Fitting a nanobody to the strand edge of an Sm domain

The exposed edge of a beta strand poses a double chemical problem. Its backbone amides and carbonyls need hydrogen-bond partners at the proper spacing, and any chain that supplies them must also fit its side chains among those already on the sheet. Here the edge belongs to an Sm domain-containing protein from Trichonephila, with phenylalanines and charged residues nearby, and the binder is a nanobody. All structures and binding outcomes below come from computer prediction, and none has been measured.

Target sequence: METGILFANIEKEVLESLLHQRVQINFNFDEKLIFSGYFRSFDAMFNVELTEVVNLYTGNSFGSGKFNGQNILYIRKDPLEYDHFFIRMDKK

Starting nanobody: DVQLQASGGGSVQAGGSLRLSCVASQNVLSFYSVGWYRQVPGSQRERVALIIGDIELYAGSVEGRFTISRDNAKNSIYLQMNNLKPEDSAVYYCRAANSGTYWGQGTQVTVSS

Here is the predicted structure of the unmutated complex.
Amino acid sequence: METGILFANIEKEVLESLLHQRVQINFNFDEKLIFSGYFRSFDAMFNVELTEVVNLYTGNSFGSGKFNGQNILYIRKDPLEYDHFFIRMDKK
Amino acid sequence: DVQLQASGGGSVQAGGSLRLSCVASQNVLSFYSVGWYRQVPGSQRERVALIIGDIELYAGSVEGRFTISRDNAKNSIYLQMNNLKPEDSAVYYCRAANSGTYWGQGTQVTVSS
């Protein structure tokens, strides 16, 4: 996620600027795992809630997801052209 | 051999709550993915809620009403179901996955209007 913002020590104001926009996040434990979704909210521990969630690795869709802020590596605004390039894959 | 034992189903009126439990025969942290699925007779089994790592994922139909959790000390996976609707009536199955996939036996949830 080359254009992402490092989530560790992200300023609250920066994170607030992404609210209600579609974002992508990846994770410390697997940098290739990327979820996209609309940024609904975050809490005081910087845990993140997204809606209309897509796992970009598998193509699986979900109504919502909750993500532990300690595990988020990068966050970025979802590039519009990114969605045009993918046929969603079914997860087995 | 991995075994999953699901329980907690029953009958409840719309607006009610139920908590499903699934006890695993081995440490639940050994699975990449744990979760709950449901099936109505004649339909495909659908995903309800999953945990992958520490990520919680929910189907749109249960968003805001259901909460998945796990208790590693008890090797258990839970589904708290609030504000139940008749369309939530189904057989609920717990699932755990690593290099293999393992299913619990179903537990029936029936929501009457």
């Amino acid at each position: 996620m080359e254009t992402g913002i490092l989530f560790a020590n992200i300023e609250k104001e920066v994170l607030e600027s992404l609210l209600h926009q579609r974002v992508q996040i990846n994770f410390n434990f697997d940098e290739k795992l990327i979820f996209s979704g609309y940024f609904r909210s975050f809490d005081a521990m910087f845990n993140v809630e997204l809606t209309e969630v897509v796992n970009l690795y598998t193509g699986n869709s979900f109504g919502s997801g909750k993500f532990n802020g300690q595990n988020i590596l990068y966050i970025r605004k979802d590039p519009l052209e990114y969605d045009h390039f993918f046929i969603r894959m079914d997860k087995k | 051999d991995v075994q999953l034992q699901a329980s907690g189903g029953g009958s409840v009126q719309a607006g009610g709550s139920l908590r499903l439990s699934c006890v695993a025969s081995q440490n639940v942290l050994s699975f990449y993915s744990v979760g709950w699925y449901r099936q109505v007779p004649g339909s495909q089994r659908e995903r309800v809620a999953l945990i992958i790592g520490d990520i919680e994922l929910y189907a749109g139909s249960v968003e805001g009403r259901f909460t998945i959790s796990r208790d590693n000390a008890k090797n258990s996976i839970y589904l708290q179901m609030n504000n139940l609707k008749p369309e939530d009536s189904a057989v609920y199955y717990c699932r755990a996955a690593n290099s293999g996939t393992y299913w619990g036996q179903g537990t029936q949830v029936t929501v009457s209007s």

Residues are numbered sequentially along each chain, without an antibody numbering scheme. In the starting model, the nanobody's CDR2 loop runs alongside a target strand. The backbone of binder Glu56 pairs with target Lys66, and that of binder Tyr58 with target Gly63 and Ser64. Binder Ile55 rests against target Phe27, Phe35 and Phe67, while binder Leu57 meets Phe35 and Phe62.

Around this stretch, binder Arg47 and Leu50 also touch target Phe62, binder Asp54 hydrogen bonds to target Asn71, and binder Glu63 forms a salt bridge with target Arg40. Each variant mutates the working design, meaning the best nanobody so far, and is compared with it.

The I55Y+Y58I change is predicted to hurt binding badly. The nanobody no longer has a reliable placement, so there are no new contacts to inspect. Tyrosine may be too bulky for the space Ile55 fills among the target's phenylalanines, or losing the ring at binder position 58 may be responsible.

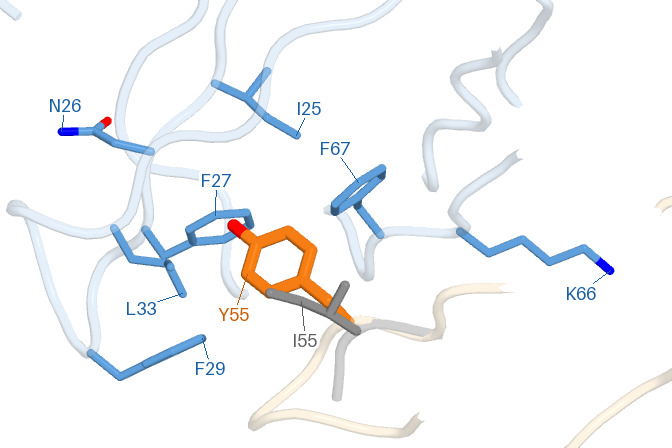
I55Y laid onto the earlier design's pose, with the old side chain in gray, the new one in orange, and target residues including Phe27, Phe29, Leu33 and Phe67 in blue. Each close-up shows one of several predicted models, with close polar atoms joined by dashes; the text follows the consensus of the predictions, so the two can differ.

If Y58H is tested, it should come out far behind the working design. Tyr58 pairs with target Gly63 and Ser64, whereas the histidine variant finds no convincing pose. Histidine has the same backbone groups to offer, which suggests that the side chain matters too, perhaps because a larger ring helps hold the strand in place.

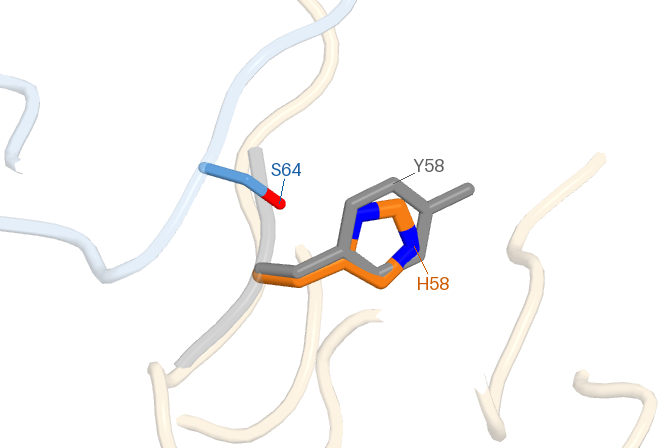
Y58H laid onto the earlier pose, beside target Ser64.

Incorporating E56N is expected to reduce affinity. The backbone bond from Glu56 to target Lys66 gives way to an uncertain docking arrangement. Asparagine is a relatively poor strand former, so it may make the extended shape needed for pairing less favorable.

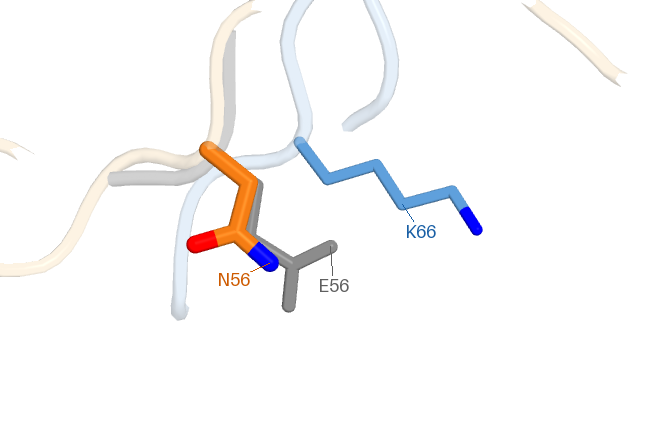
E56N overlaid on the earlier pose, with target Lys66.

With Y58L, the modelled complex forms much less readily. No dependable pose replaces the original pairing with target Gly63 and Ser64. Leucine is hydrophobic but lacks a broad, flat ring, so greasiness alone seems insufficient here.

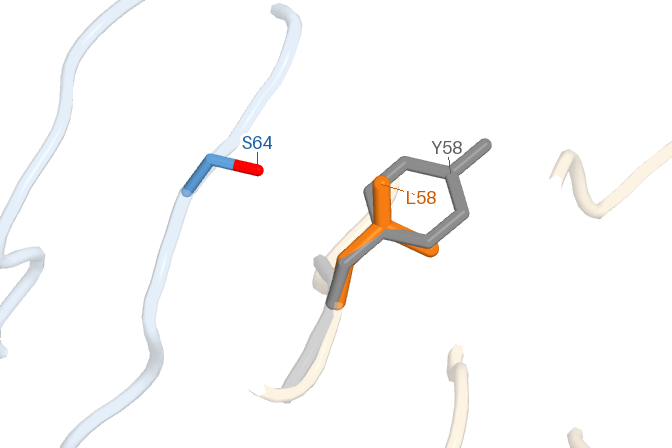
Y58L placed on the earlier pose, next to target Ser64.

The D54V+E56P change severely hurts predicted binding and leaves the nanobody's position unresolved. Valine cannot reproduce a side-chain hydrogen bond from Asp54 to target Asn71. Proline lacks an amide hydrogen and bends the backbone where it pairs with target Lys66. Either could account for the loss.

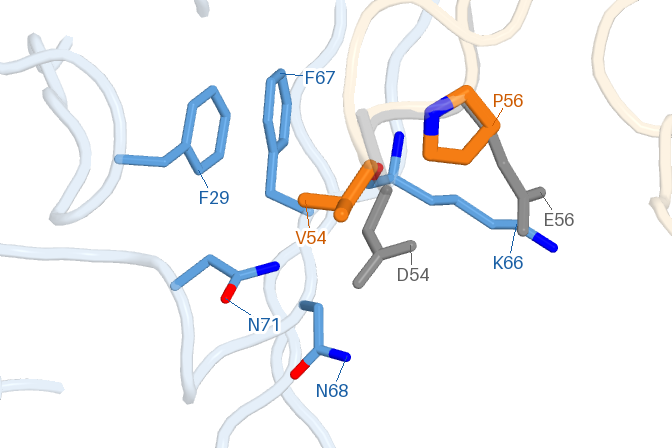
D54V+E56P laid onto the earlier pose, near target Lys66, Asn68 and Asn71.

Put to the test, L57F+Y58R should fall well behind the working design. Leu57 lies against target Phe35 and Phe62, and Tyr58 pairs with the strand, but neither replacement can be located with confidence. Crowding at 57 and the exchange of a ring for a flexible, charged chain at 58 are both plausible causes.

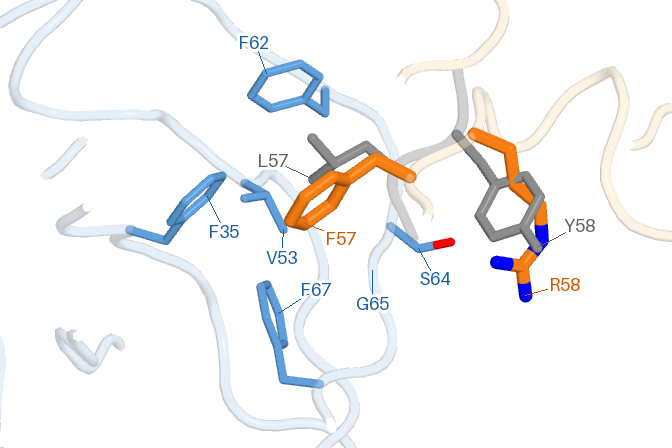
L57F+Y58R with target residues including Phe35, Phe62, Ser64 and Phe67.

Incorporating V28I+E56I+Y58W is predicted to boost affinity. Binder Trp58 keeps the backbone bonds to target Gly63 and Ser64 and now also lies against Glu49, Ser64, Gly65 and Lys66. Glycine leaves the sheet's surface uncovered, a natural resting place for a broad indole ring. Binder Ile56 preserves the pairing with target Lys66, and its branching near the backbone generally favors strands.

Nearby, binder Leu57 reaches target Phe67, while binder Glu63 trades simple contact with target Ser64 for a hydrogen bond and sits farther from the like charge of target Glu49. Position 28, in CDR1, has no lasting contact before or after. Tryptophan offers the most visible explanation, but the mutations arrive together and the credit cannot be divided. All three enter the working design.

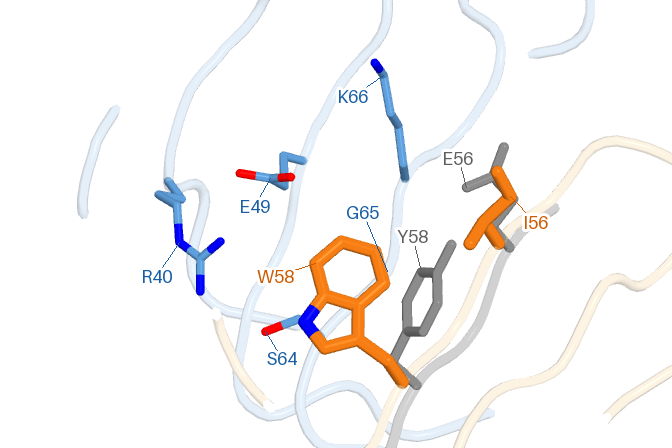
E56I and Y58W with target Arg40, Glu49, Ser64, Gly65 and Lys66.

Upon L57I, the complex is expected to form far less readily. Leucine touches target Phe35, Phe62 and Phe67, yet its isomer yields no trustworthy pose. Since size and hydrophobicity hardly change, the position of the branch probably spoils the fit among these rings.

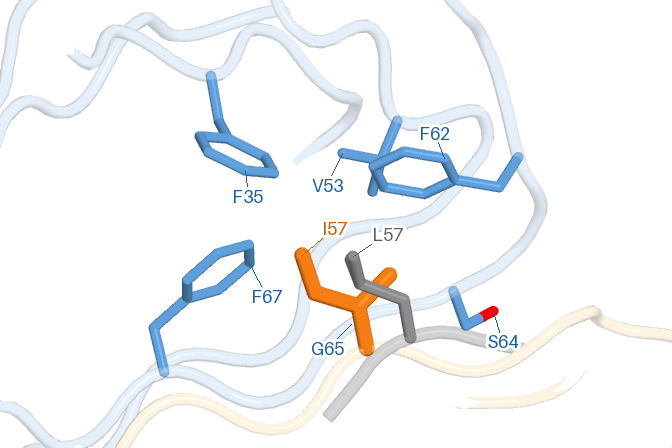
L57I among target Phe35, Val53, Phe62 and Phe67.

The Y32I+L57Q change is computed to hurt binding greatly, and no clear binding arrangement emerges. Glutamine would put a polar amide where Leu57 meets the target's phenylalanines, probably a costly exchange. Binder Tyr32 in CDR1 has no stable target contact, although replacing it could affect the nanobody's own structure.

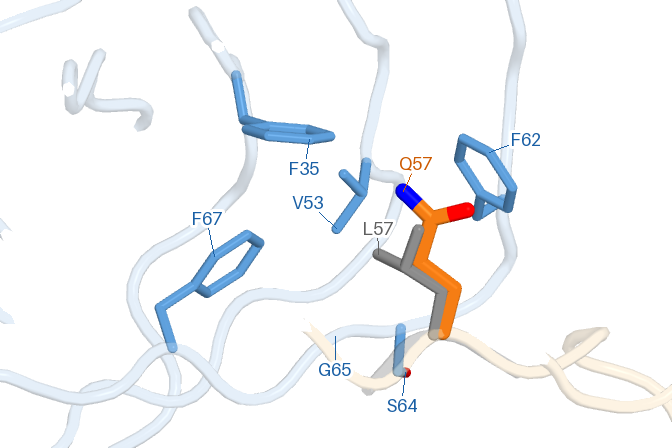
L57Q laid onto the earlier pose, near target Phe35, Phe62 and Phe67.

If L50I+L57F is tested, it should trail the working design by a wide margin. Binder Ile50 still touches target Phe62. Binder Phe57 keeps leucine's aromatic neighbors and adds target Val53 and Gly65. However, binder Trp58 loses its backbone bond to target Gly63, and binder Glu63 approaches the negative charge of target Glu49. The larger ring may gain its contacts by nudging the paired strands apart, though Ile50 could contribute.

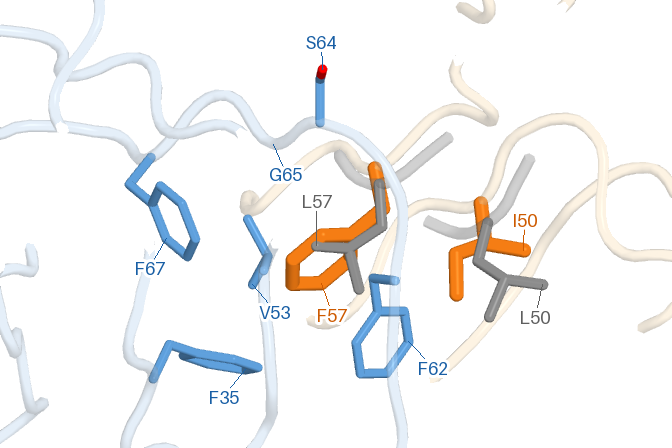
L50I+L57F with target residues including Phe35, Val53, Phe62 and Gly65.

Incorporating Y32F+I55N+L57F lowers the predicted affinity. Binder Asn55 retains contact with target Phe27 and Phe67 and gains a hydrogen bond to the backbone of Asn68, but loses Phe35. Meanwhile, binder Asp54 gives up a hydrogen bond it makes to Asn68 in the working design, and binder Glu63 again nears target Glu49. Phe57 touches the same rings as leucine, and position 32 stays out of the interface. Trading one hydrogen bond for another may not repay the lost hydrophobic contact, but no single mutation can be blamed.

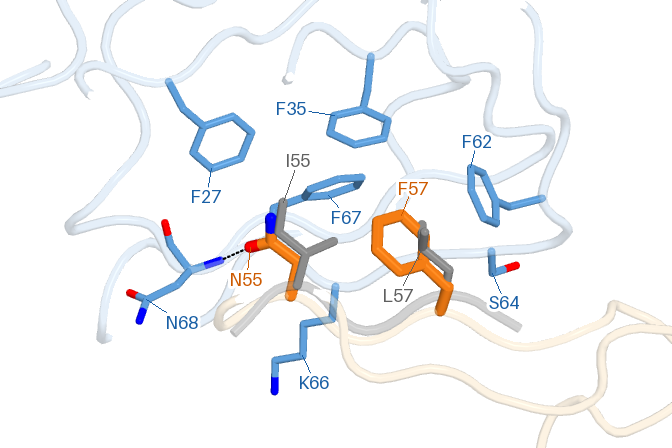
I55N and L57F with target Phe27, Phe35, Phe62, Phe67 and Asn68.

With I56T, the modelled complex forms about as readily as before. Threonine maintains the backbone bond to target Lys66, and binder Ile55 picks up a contact with target Leu33. Threonine is polar but branches like isoleucine, suggesting that strand preference matters more here than hydrophobicity. The working design keeps Ile56.

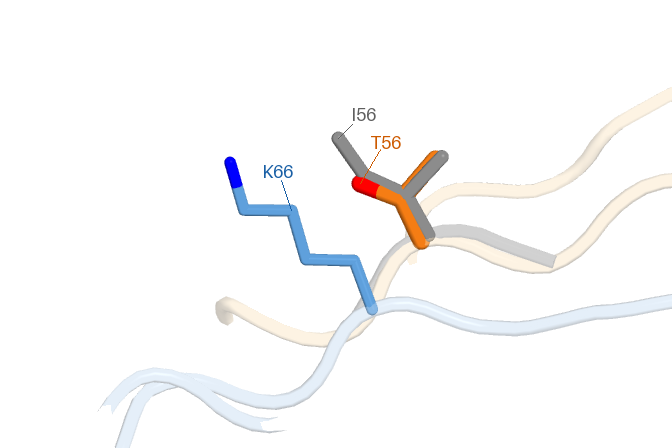
I56T beside target Lys66.

The S33E+V34T change is predicted to help binding. Neither CDR1 position consistently touches the target before or after, so the contacts do not explain the gain. An indirect effect on loop shape is possible. Both mutations are carried forward.

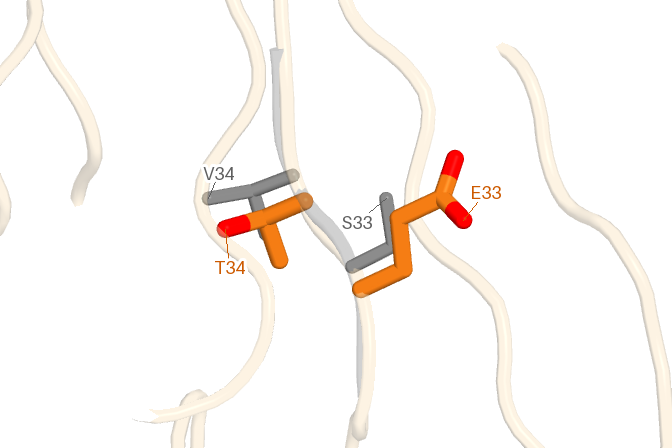
S33E+V34T, with no target residue close enough to be drawn.

In a test, I52R should come out behind the working design. This CDR2 isoleucine touches target Leu33, and arginine keeps that contact while adding a salt bridge to target Asp30. Those contacts alone do not account for the decline. An exposed ion pair may return too little to pay for dehydrating and ordering a long, charged side chain.

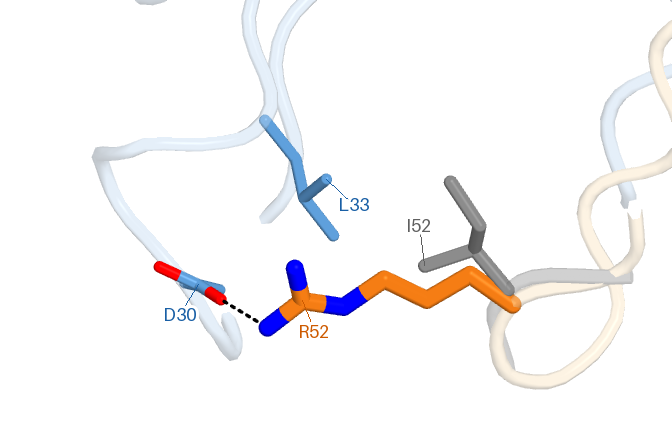
I52R with target Asp30 and Leu33.

Incorporating L50F+I52T+I56W is expected to weaken affinity. Binder Phe50 still meets target Phe62, and Trp56 still pairs with target Lys66, but Thr52 lets go of target Leu33. Binder Asp54 switches its hydrogen bond with target Asn68 to one between backbones, and binder Leu57 loses target Phe35 and Phe67. Together, the mutations may shift CDR2 enough to unseat that leucine.

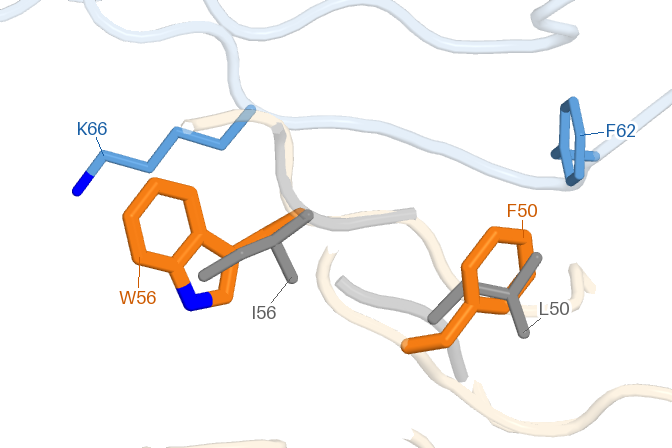
L50F and I56W with target Phe62 and Lys66.

Upon D54S+L57R, the predicted complex forms far less readily and has no well-defined geometry. Serine may be too short to replace the hydrogen bonds from Asp54 to target Asn68 and Asn71. Arginine would also bring a charge into the aromatic cluster that holds Leu57, a likely penalty that this pair does not isolate.

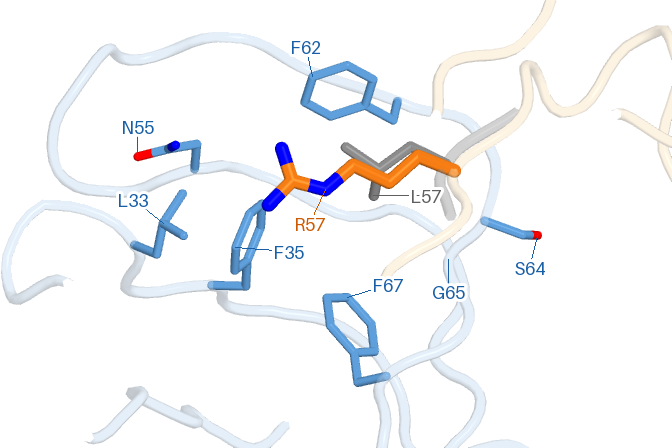
L57R laid onto the earlier pose, near target Leu33, Phe35, Phe62 and Phe67.

The G53K change helps computed binding. Gly53 in CDR2 has no persistent target contact, whereas lysine reaches target Phe29. Its methylene groups can lie along an aromatic ring, and its positive charge may also favor the ring face. That apparently outweighs some loosening nearby: binder Leu57 loses target Phe67, and binder Asp54 sits less snugly against target Asn68 while keeping the hydrogen bond. Lys53 joins the working design.

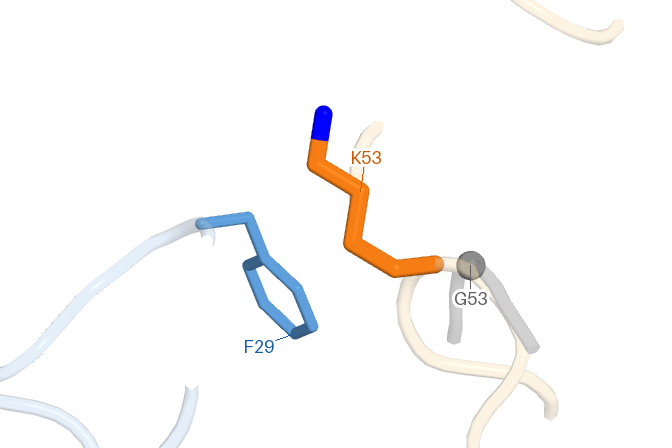
G53K beside target Phe29.

The best design overall carries V28I+S33E+V34T+G53K+E56I+Y58W. It is predicted to bind far better than the starting nanobody, and its interface is modelled with confidence.

Final sequence: DVQLQASGGGSVQAGGSLRLSCVASQNILSFYETGWYRQVPGSQRERVALIIKDIILWAGSVEGRFTISRDNAKNSIYLQMNNLKPEDSAVYYCRAANSGTYWGQGTQVTVSS

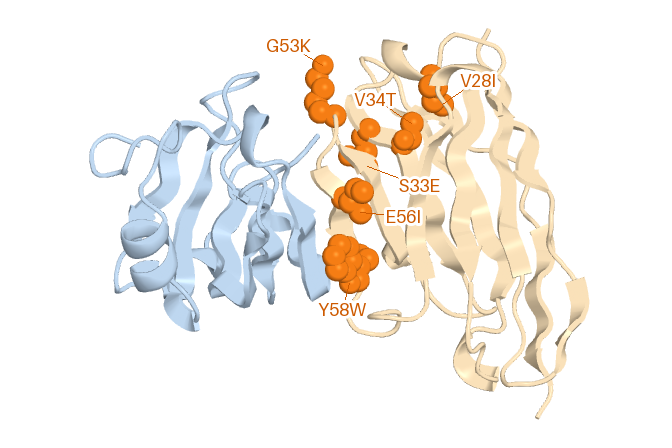
The whole final complex, with the target in pale blue, the binder in pale orange and the side chains that differ from the start as orange spheres.

The predictions favor a binder whose CDR2 extends the target's sheet, with position 56 pairing to target Lys66 and position 58 to target Gly63 and Ser64. Strand-friendly isoleucine or threonine suits 56. The best design has a broad tryptophan ring at 58, lying over target Gly65. The target's phenylalanine cluster is best served by binder Ile55 and Leu57, supported by Leu50 and Arg47, and every variant that replaces Leu57 fares worse.

At the rim, the predictions favor binder Lys53 against target Phe29, and the best design retains binder Asp54 for target Asn68 and Asn71 and binder Glu63 for target Arg40, despite the nearby negative charge of target Glu49. Binder Glu33 and Thr34 help as a pair for reasons that remain unclear. The choices to avoid are poor strand formers at 56, histidine or leucine at 58, isoleucine at 57 and arginine at 52, along with combinations that bring extra bulk or polarity into the aromatic cluster or disturb the backbone pairing.